The target is a DUF2691 domain-containing protein from Eubacteriales.

Target sequence: MIIGVSFKIPQATDNTLWKILKCVEIPKYKWYNIESQNEVWESFQGGMIFKNVIYNGNEFLRCIQSNYYIIFLKLQAYFPDGNFFDIHTYQEFQNSDCQLLLLIADCEFVDIYVKDQTVAKSIYKNAVLNQYGEVEYITEFNNSRTKMDVL

Starting minibinder: MRRVERQIERARAIIEEMFEYALAKYEANPDRYERRGLDPAERMRERKENWISQATEQIRAAA

Backbone model:
């Protein structure tokens, strides 16, 4: 059973999150920025792009179309009526209202966990089209991650 | 040329601060990024130098 997608992104100062997520219906979700696990810096200006904990879908979409550099990031996406919970294990993800959990570590490694198989396939295809490295499905059998945290 | 050099120095200082902040968080967190099998602190230092190099190239190209 597919539970997510894993891939490597190039080190870049650009709209990387938009490139990763443009295949997702971003406005359908509300997006939570896990502030303790977020280092996404505006290009050479010294400020972080995520100034809020919660974004509606249109606000988030506009925010990620700017230029930034990603060191660490943990994001959780919910339908508007979903209840937020800061998720730290795969079992917690399964039991939550969270539809998409994104983890980016070390400027490079991306893991995206999703409830919807169609969304997982779209992310996979998009990552291949973007020519990202080591694009793989995450399955219940190959998931070696012990914590759903970037730190 | 002096303007370009100041831009490079400012960008380097900002990048160094960002990565020092990131490394401090990493070192305060004993639960390493297990899946990749790499020393994340060493990887982060490599990324810092690559980003400084990219920033330098971008600033010079725009001058």

The structures and binding effects described here are all computed predictions, and none has been tested experimentally.

## Round 1: Position 51

The swap Trp51→Asp appears inconsequential for predicted binding. In the binder's third helix, Trp51 rests against the target's Tyr69 and hydrogen-bonds to its Thr13. Aspartate stays against Tyr69 and bonds to it instead, which may offset the contacts lost with target Thr13 and elsewhere. The starting design remains the parent, the best design so far, on which the next round builds.

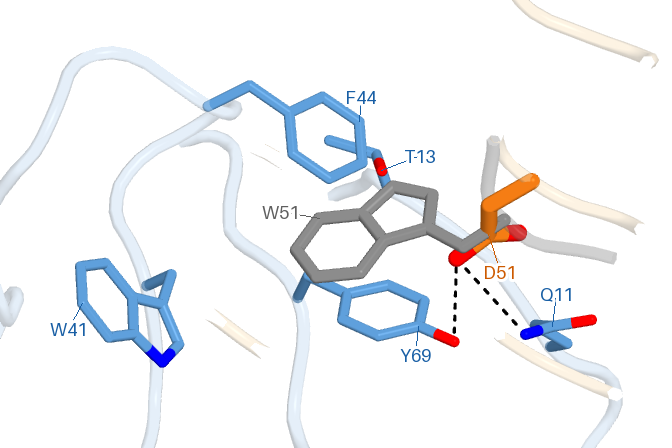
Trp51→Asp near target Thr13 and Tyr69, with the old side chain gray, the new one orange and target residues blue. Throughout, dashed lines are the polar contacts of just the one model drawn; some don't hold up in repeat predictions, and the text doesn't count them.

## Round 2: Positions 43 and 47

After Arg43→Ala/Arg47→Ser, the complex is predicted to form about as readily as before. Both third-helix arginines make salt bridges to the target's Glu108. Ala43 has no lasting contact, while Ser47 hydrogen-bonds to target Gln11 and touches Cys107. The bridges seem dispensable, perhaps because water competes well for charged groups. Neither swap is kept.

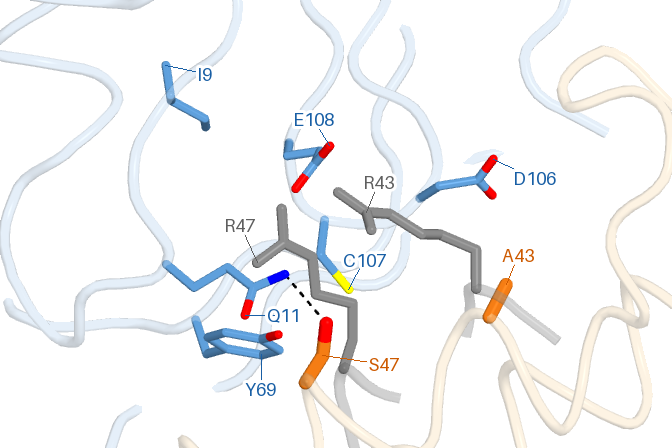
Arg43→Ala/Arg47→Ser beside target Gln11, Cys107 and Glu108.

## Round 3: Positions 19 and 43

For Phe19→Glu/Arg43→Lys, the model expects binding to fall. Phe19, in the first helix, covers a largely hydrophobic patch of target Tyr69, Ile71 and Cys107, while binder Arg43 pairs with target Glu108. The variant cannot be placed reliably on the target. Lysine preserves the positive charge, so a carboxylate on that greasy patch is the likelier problem, although this pair does not isolate it. The parent stays.

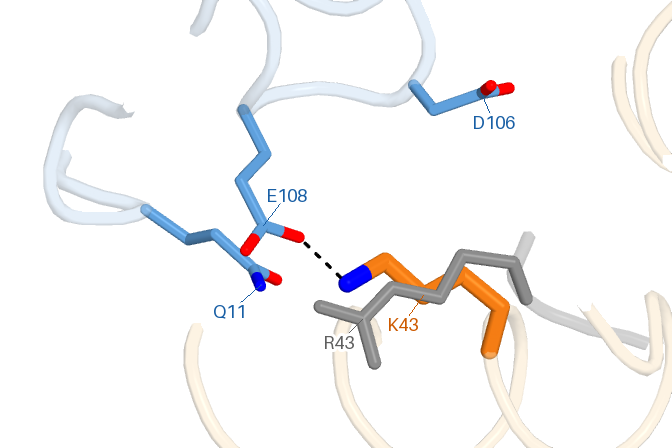
Arg43→Lys near target Gln11, Asp106 and Glu108.

## Round 4: Positions 35 and 47

With Arg35→Glu/Arg47→His, the modeled association with the target seems to hold. In the second helix, Arg35 pairs with target Asp111 but also sits near the like charge of target Arg145. Glutamate trades both for a hydrogen bond to target Thr146. His47 gives up the bridge to target Glu108 and bonds to the backbone of Asp106. Gains and losses may cancel, and the parent is unchanged.

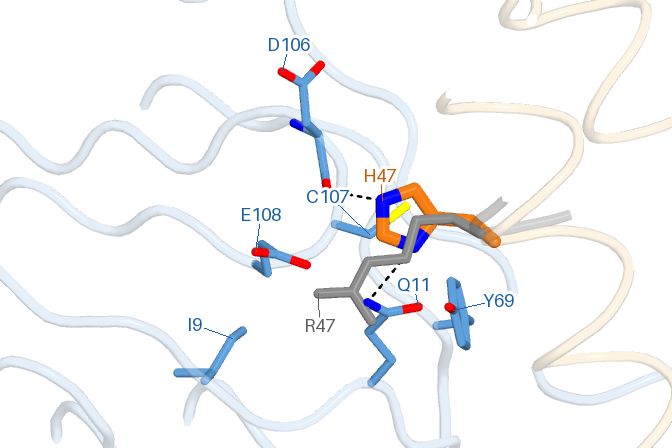
Arg47→His among target Gln11, Asp106, Cys107 and Glu108.

## Round 5: Position 47

The model says Arg47→Asn strengthens the interface. Like arginine, asparagine lies against the target's Gln11 and Cys107, but it exchanges the bond to Gln11 and the bridge to Glu108 for a hydrogen bond to the Asp106 backbone. New contacts also appear between binder Ile14, Asp31 and Tyr33 and target Phe44, Lys147 and Arg145, respectively.

A compact amide may suit this polar spot. Histidine made the same local contacts without a gain, though alongside another swap, so the bond is probably only part of the reason. Asn47 joins the parent.

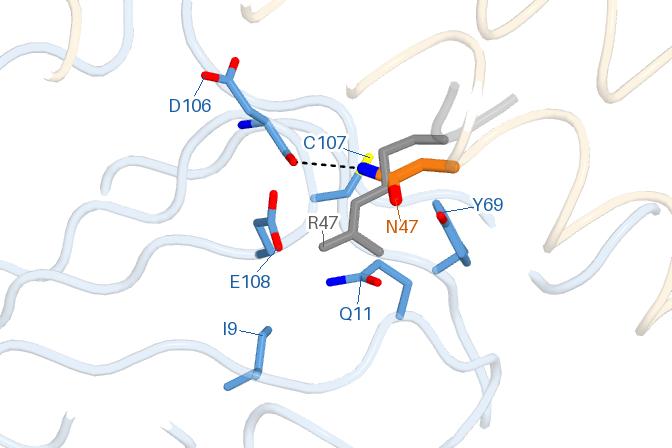
Arg47→Asn among target Gln11, Asp106, Cys107 and Glu108.

## Round 6: Positions 19 and 21

With Phe19→Glu/Tyr21→Phe in place, the target is predicted to be engaged far worse than by the parent. In the parent's first helix, Phe19 meets target Ile71 and Cys107, and Tyr21 meets target Glu39 and Trp41. The variant has no trustworthy bound arrangement. Position 21 loses only a hydroxyl, so suspicion again falls on the charge at 19. Both swaps are dropped.

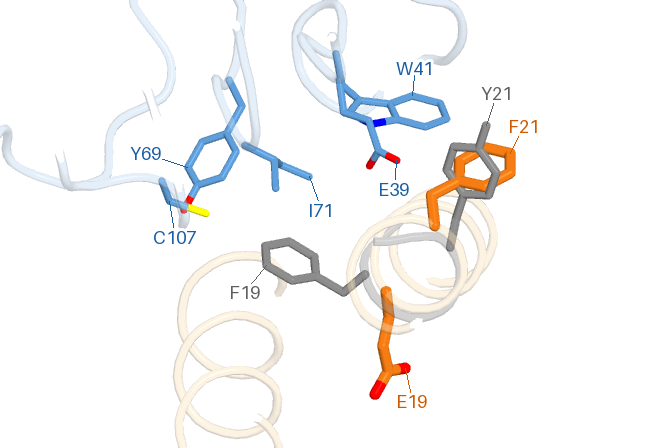
Phe19→Glu/Tyr21→Phe with target Glu39, Trp41, Ile71 and Cys107.

## Round 7: Positions 26 and 55

Tyr26→Phe/Ala55→Val appears detrimental to predicted binding. Near the end of the first helix, phenylalanine keeps the tyrosine's contact with target Phe72 but lacks the hydroxyl that bonds to target Asp106. Val55 touches target Phe44 as alanine did, while binder Ala11 and Ile14 lose contact with that ring. Either change could be responsible, and neither is kept.

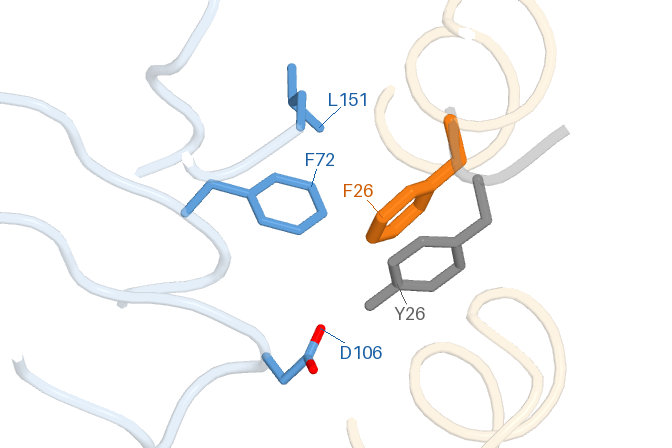
Tyr26→Phe beside target Phe72, Asp106 and Leu151.

## Round 8: Position 22

After Ala22→Leu, the modeled complex forms less readily. The small first-helix alanine nestles against target Ile71 and Phe72. Leucine keeps those contacts and reaches target Glu39, but binder Ile14, Phe19 and Tyr21 each lose a contact. The second helix gains some, yet the added bulk probably disturbs how the first one sits. Ala22 stays.

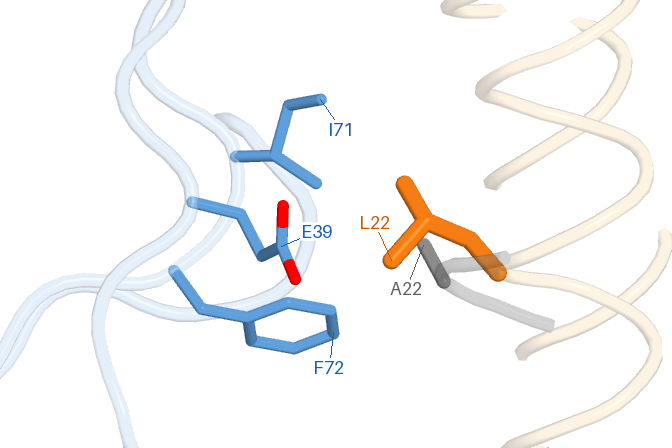
Ala22→Leu against target Glu39, Ile71 and Phe72.

## Round 9: Positions 26 and 47

For Tyr26→Phe/Asn47→Ser, binding is expected to fall. Both parent residues hydrogen-bond to the target's Asp106, and neither replacement does. Phe26 also leaves target Phe72 and only grazes Leu151, while Ser47 bonds to target Gln11 and stays beside Cys107. This suggests that bonds to Asp106 matter, without showing which swap costs more. The parent stands.

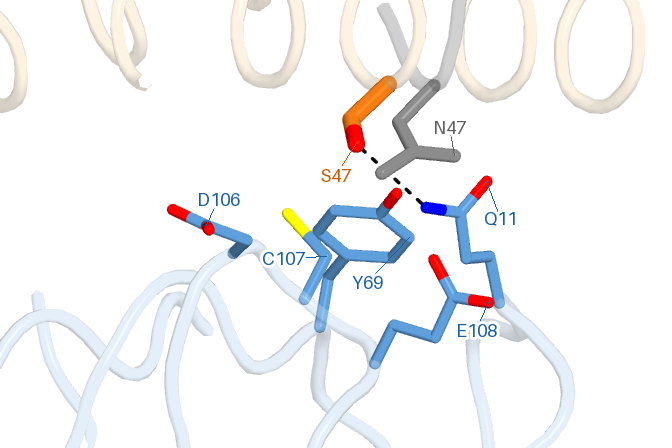
Asn47→Ser near target Gln11, Asp106 and Cys107.

## Round 10: Positions 22 and 47

With Ala22→Met/Asn47→Met, the computed association seems to deteriorate. Met22 keeps target Ile71 but trades Phe72 for Glu39. Met47 lies against target Asp106 and Cys107 and bonds to Tyr69 through its own backbone, but its side chain cannot replace the amide's hydrogen bond. The whole binder shifts, as might follow from crowding at 22. Neither swap carries forward.

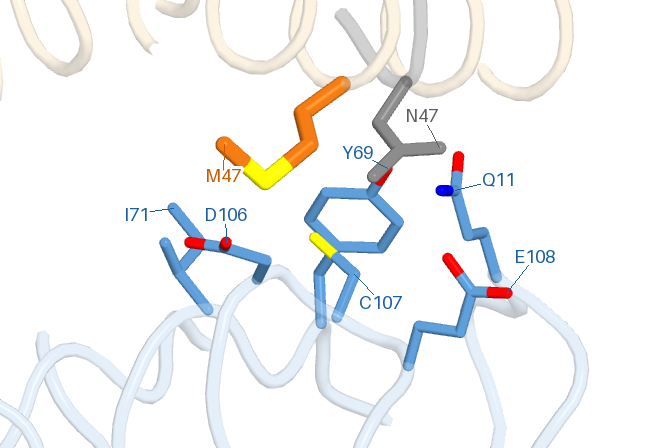
Asn47→Met near target Tyr69, Asp106 and Cys107.

## Round 11: Position 54

According to the model, Gln54→Phe weakens the interface. This third-helix glutamine hydrogen-bonds to the backbone of target Gln11. The ring instead lies over target Ala12 and Thr13, and binder Asn47 loses touch with Gln11 too. The same hydrogen bond vanished harmlessly in round 1, so the wider loss of contact with Gln11 may be the real cost. The parent keeps Gln54.

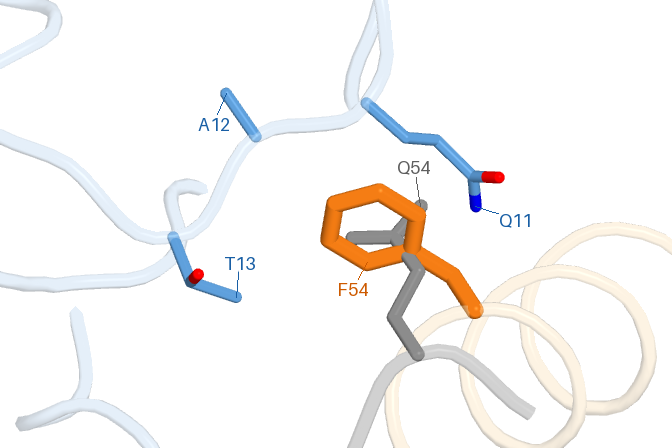
Gln54→Phe alongside target Gln11, Ala12 and Thr13.

## Round 12: Position 19

With Phe19→Arg in place, predicted engagement of the target is far poorer than the parent's. The ring that touched target Ile71 and Cys107 is gone, and the model finds no convincing way to seat the binder. This time the swap stands alone. Together with the glutamate variants, it suggests that this hydrophobic patch tolerates neither sign of charge. Phe19 stays.

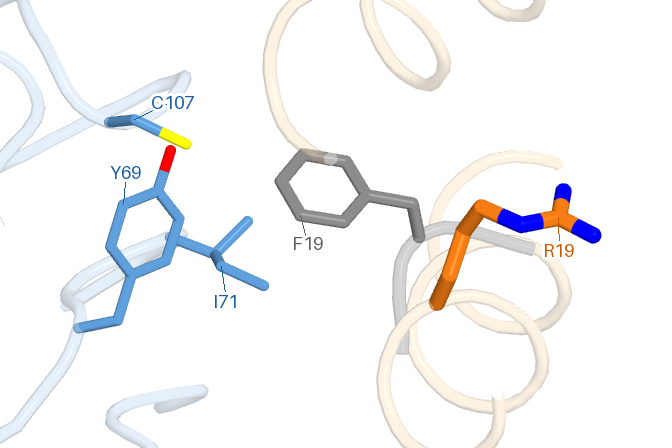
Phe19→Arg facing target Tyr69, Ile71 and Cys107.

## Round 13: Positions 18 and 33

Met18→Ile/Tyr33→Gln looks harmful to modeled binding. Met18, in the first helix, spans target Trp41 and Gly46, whereas the shorter, branched isoleucine reaches only Trp41. In the second helix, Tyr33 leans on target Arg145, but glutamine finds no stable partner. Binder Tyr26 also loses its bond to target Asp106. Thinner packing at either site could explain the drop, and both swaps are discarded.

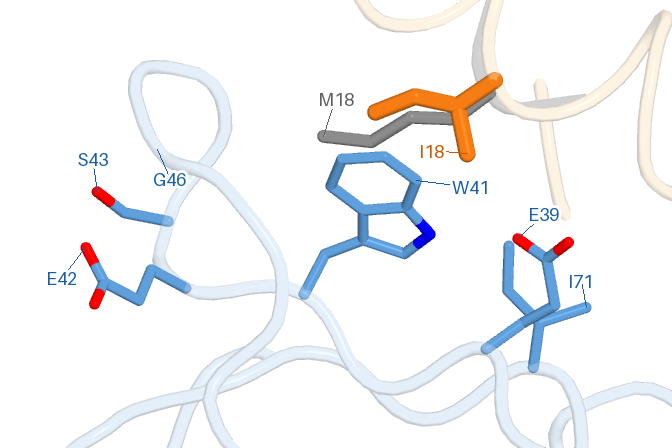
Met18→Ile near target Trp41, Gly46 and Ile71.

## Round 14: Positions 15 and 25

After Ile15→Met/Lys25→Asp, the complex is predicted to form far less readily. In the parent's first helix, Ile15 just brushes target Phe44, while Lys25 lies along target Phe72 and Leu151 and forms a salt bridge with Glu39. Aspartate would shorten that reach and set acid against acid. That is a plausible cause, but the swaps come together and the variant's placement is too uncertain to inspect. The parent is retained.

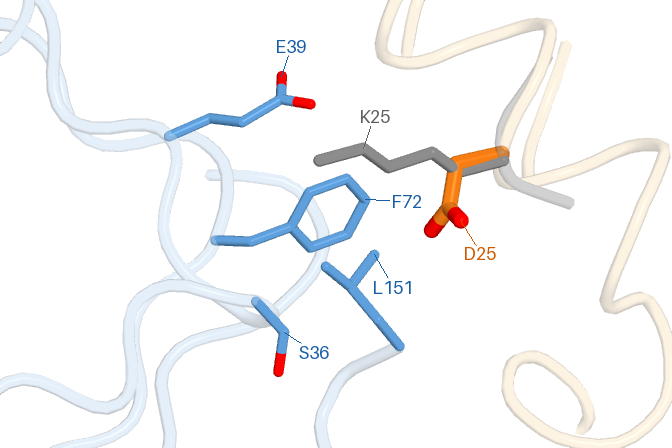
Lys25→Asp with target Glu39, Phe72 and Leu151.

## Round 15: Positions 51 and 55

For Trp51→Phe/Ala55→Thr, the model expects binding to rise. Phe51 gives up the hydrogen bond to target Thr13, keeps Tyr69 and adds contacts with Gln11 and Cys107. Position 55 moves from target Phe44 to light contact with Thr13 and Tyr69. Elsewhere, binder Glu17 reaches target Trp41, and binder Met18 reaches target Ile71. The smaller ring may fit more snugly, though the credit belongs to the pair. Both enter the parent.

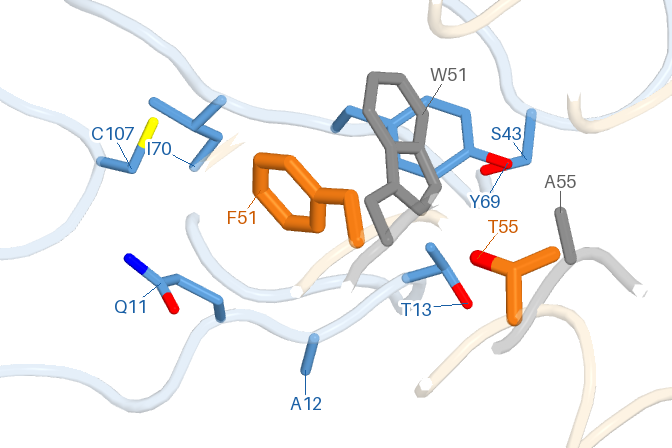
Trp51→Phe/Ala55→Thr among target Gln11, Thr13, Tyr69 and Cys107.

## Round 16: Position 22

With Ala22→Leu on this new parent, the predicted association deteriorates sharply. Alanine touches target Ile71 and Phe72, while leucine keeps Ile71, gains Glu39 and loses Phe72. The binder shifts, and its Ile14, Ile15 and Glu17 all lose contacts. As with the earlier enlargements here, there seems to be too little room beneath the first helix. Ala22 remains.

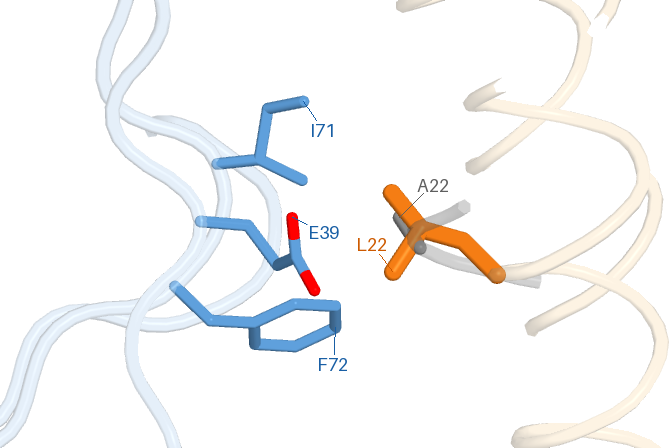
Ala22→Leu beside target Glu39, Ile71 and Phe72.

## Round 17: Positions 32 and 54

The model says Arg32→Trp/Gln54→Leu greatly strengthens the interface. In the second helix, Arg32 touches only the target's Leu151, whereas tryptophan spreads across Ala105, Asp106, Phe109 and Leu151. A broad ring is a natural match for that mostly hydrophobic surface.

Leu54 loses the backbone hydrogen bond to target Gln11 but, unlike the earlier phenylalanine, stays against that residue. The new contacts point toward Trp32 as the larger contributor, although neither swap is tested alone. Both are kept.

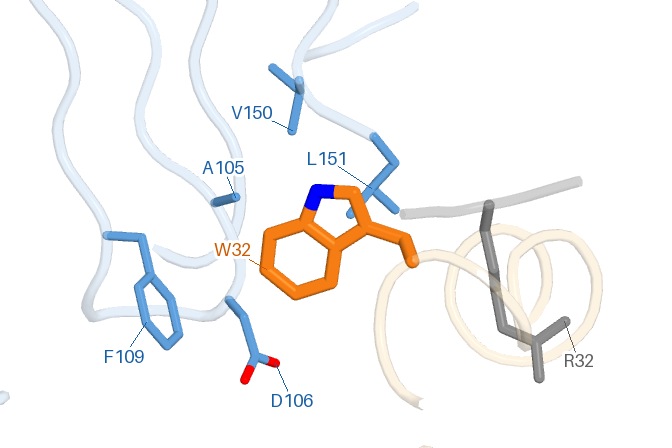
Arg32→Trp with target Ala105, Asp106, Phe109 and Leu151, the old binder overlaid on the new pose.

## The resulting design

The best design overall carries Arg32→Trp/Arg47→Asn/Trp51→Phe/Gln54→Leu/Ala55→Thr. It is predicted to bind far better than the starting design, and its interface is modeled with confidence.

Final sequence: MRRVERQIERARAIIEEMFEYALAKYEANPDWYERRGLDPAERMRENKENFISLTTEQIRAAA

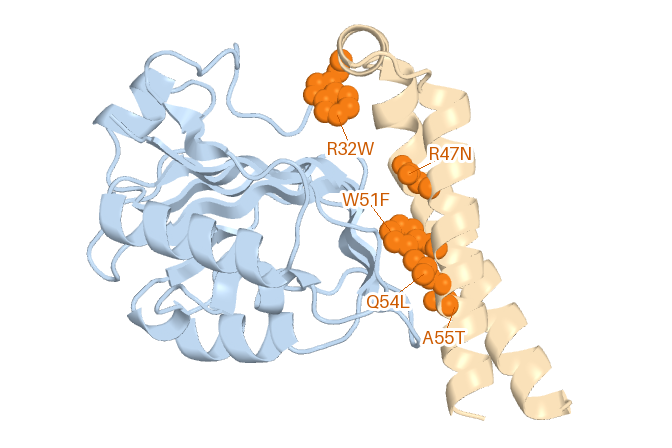
The whole final complex, with the target pale blue, the binder pale orange and side chains that differ from the start as orange spheres.

## What this target wants

The predictions favor a first helix that lays hydrophobic side chains closely over the target's Trp41, Tyr69, Ile71 and Phe72. The clearest preferences are a nonpolar ring at binder position 19 and a small alanine at 22. Paired swaps also support keeping the binder's flexible Met18, long Lys25 and Tyr26, whose hydroxyl bonds to target Asp106.

In the other helices, they favor a compact amide at 47, which in the final design hydrogen-bonds to target Gln11 and Asp106. They also favor two pairs: phenylalanine at 51 with threonine at 55 around target Tyr69, and a broad tryptophan at 32 over target Phe109 and Leu151 with leucine at 54 against target Gln11. The starting salt bridges to target Glu108 and Asp111 appear to matter little.

The changes to avoid are charge at 19 and bulk at 22 and, with less certainty, an acid at 25, loss of the hydroxyl at 26 and an aromatic ring at 54.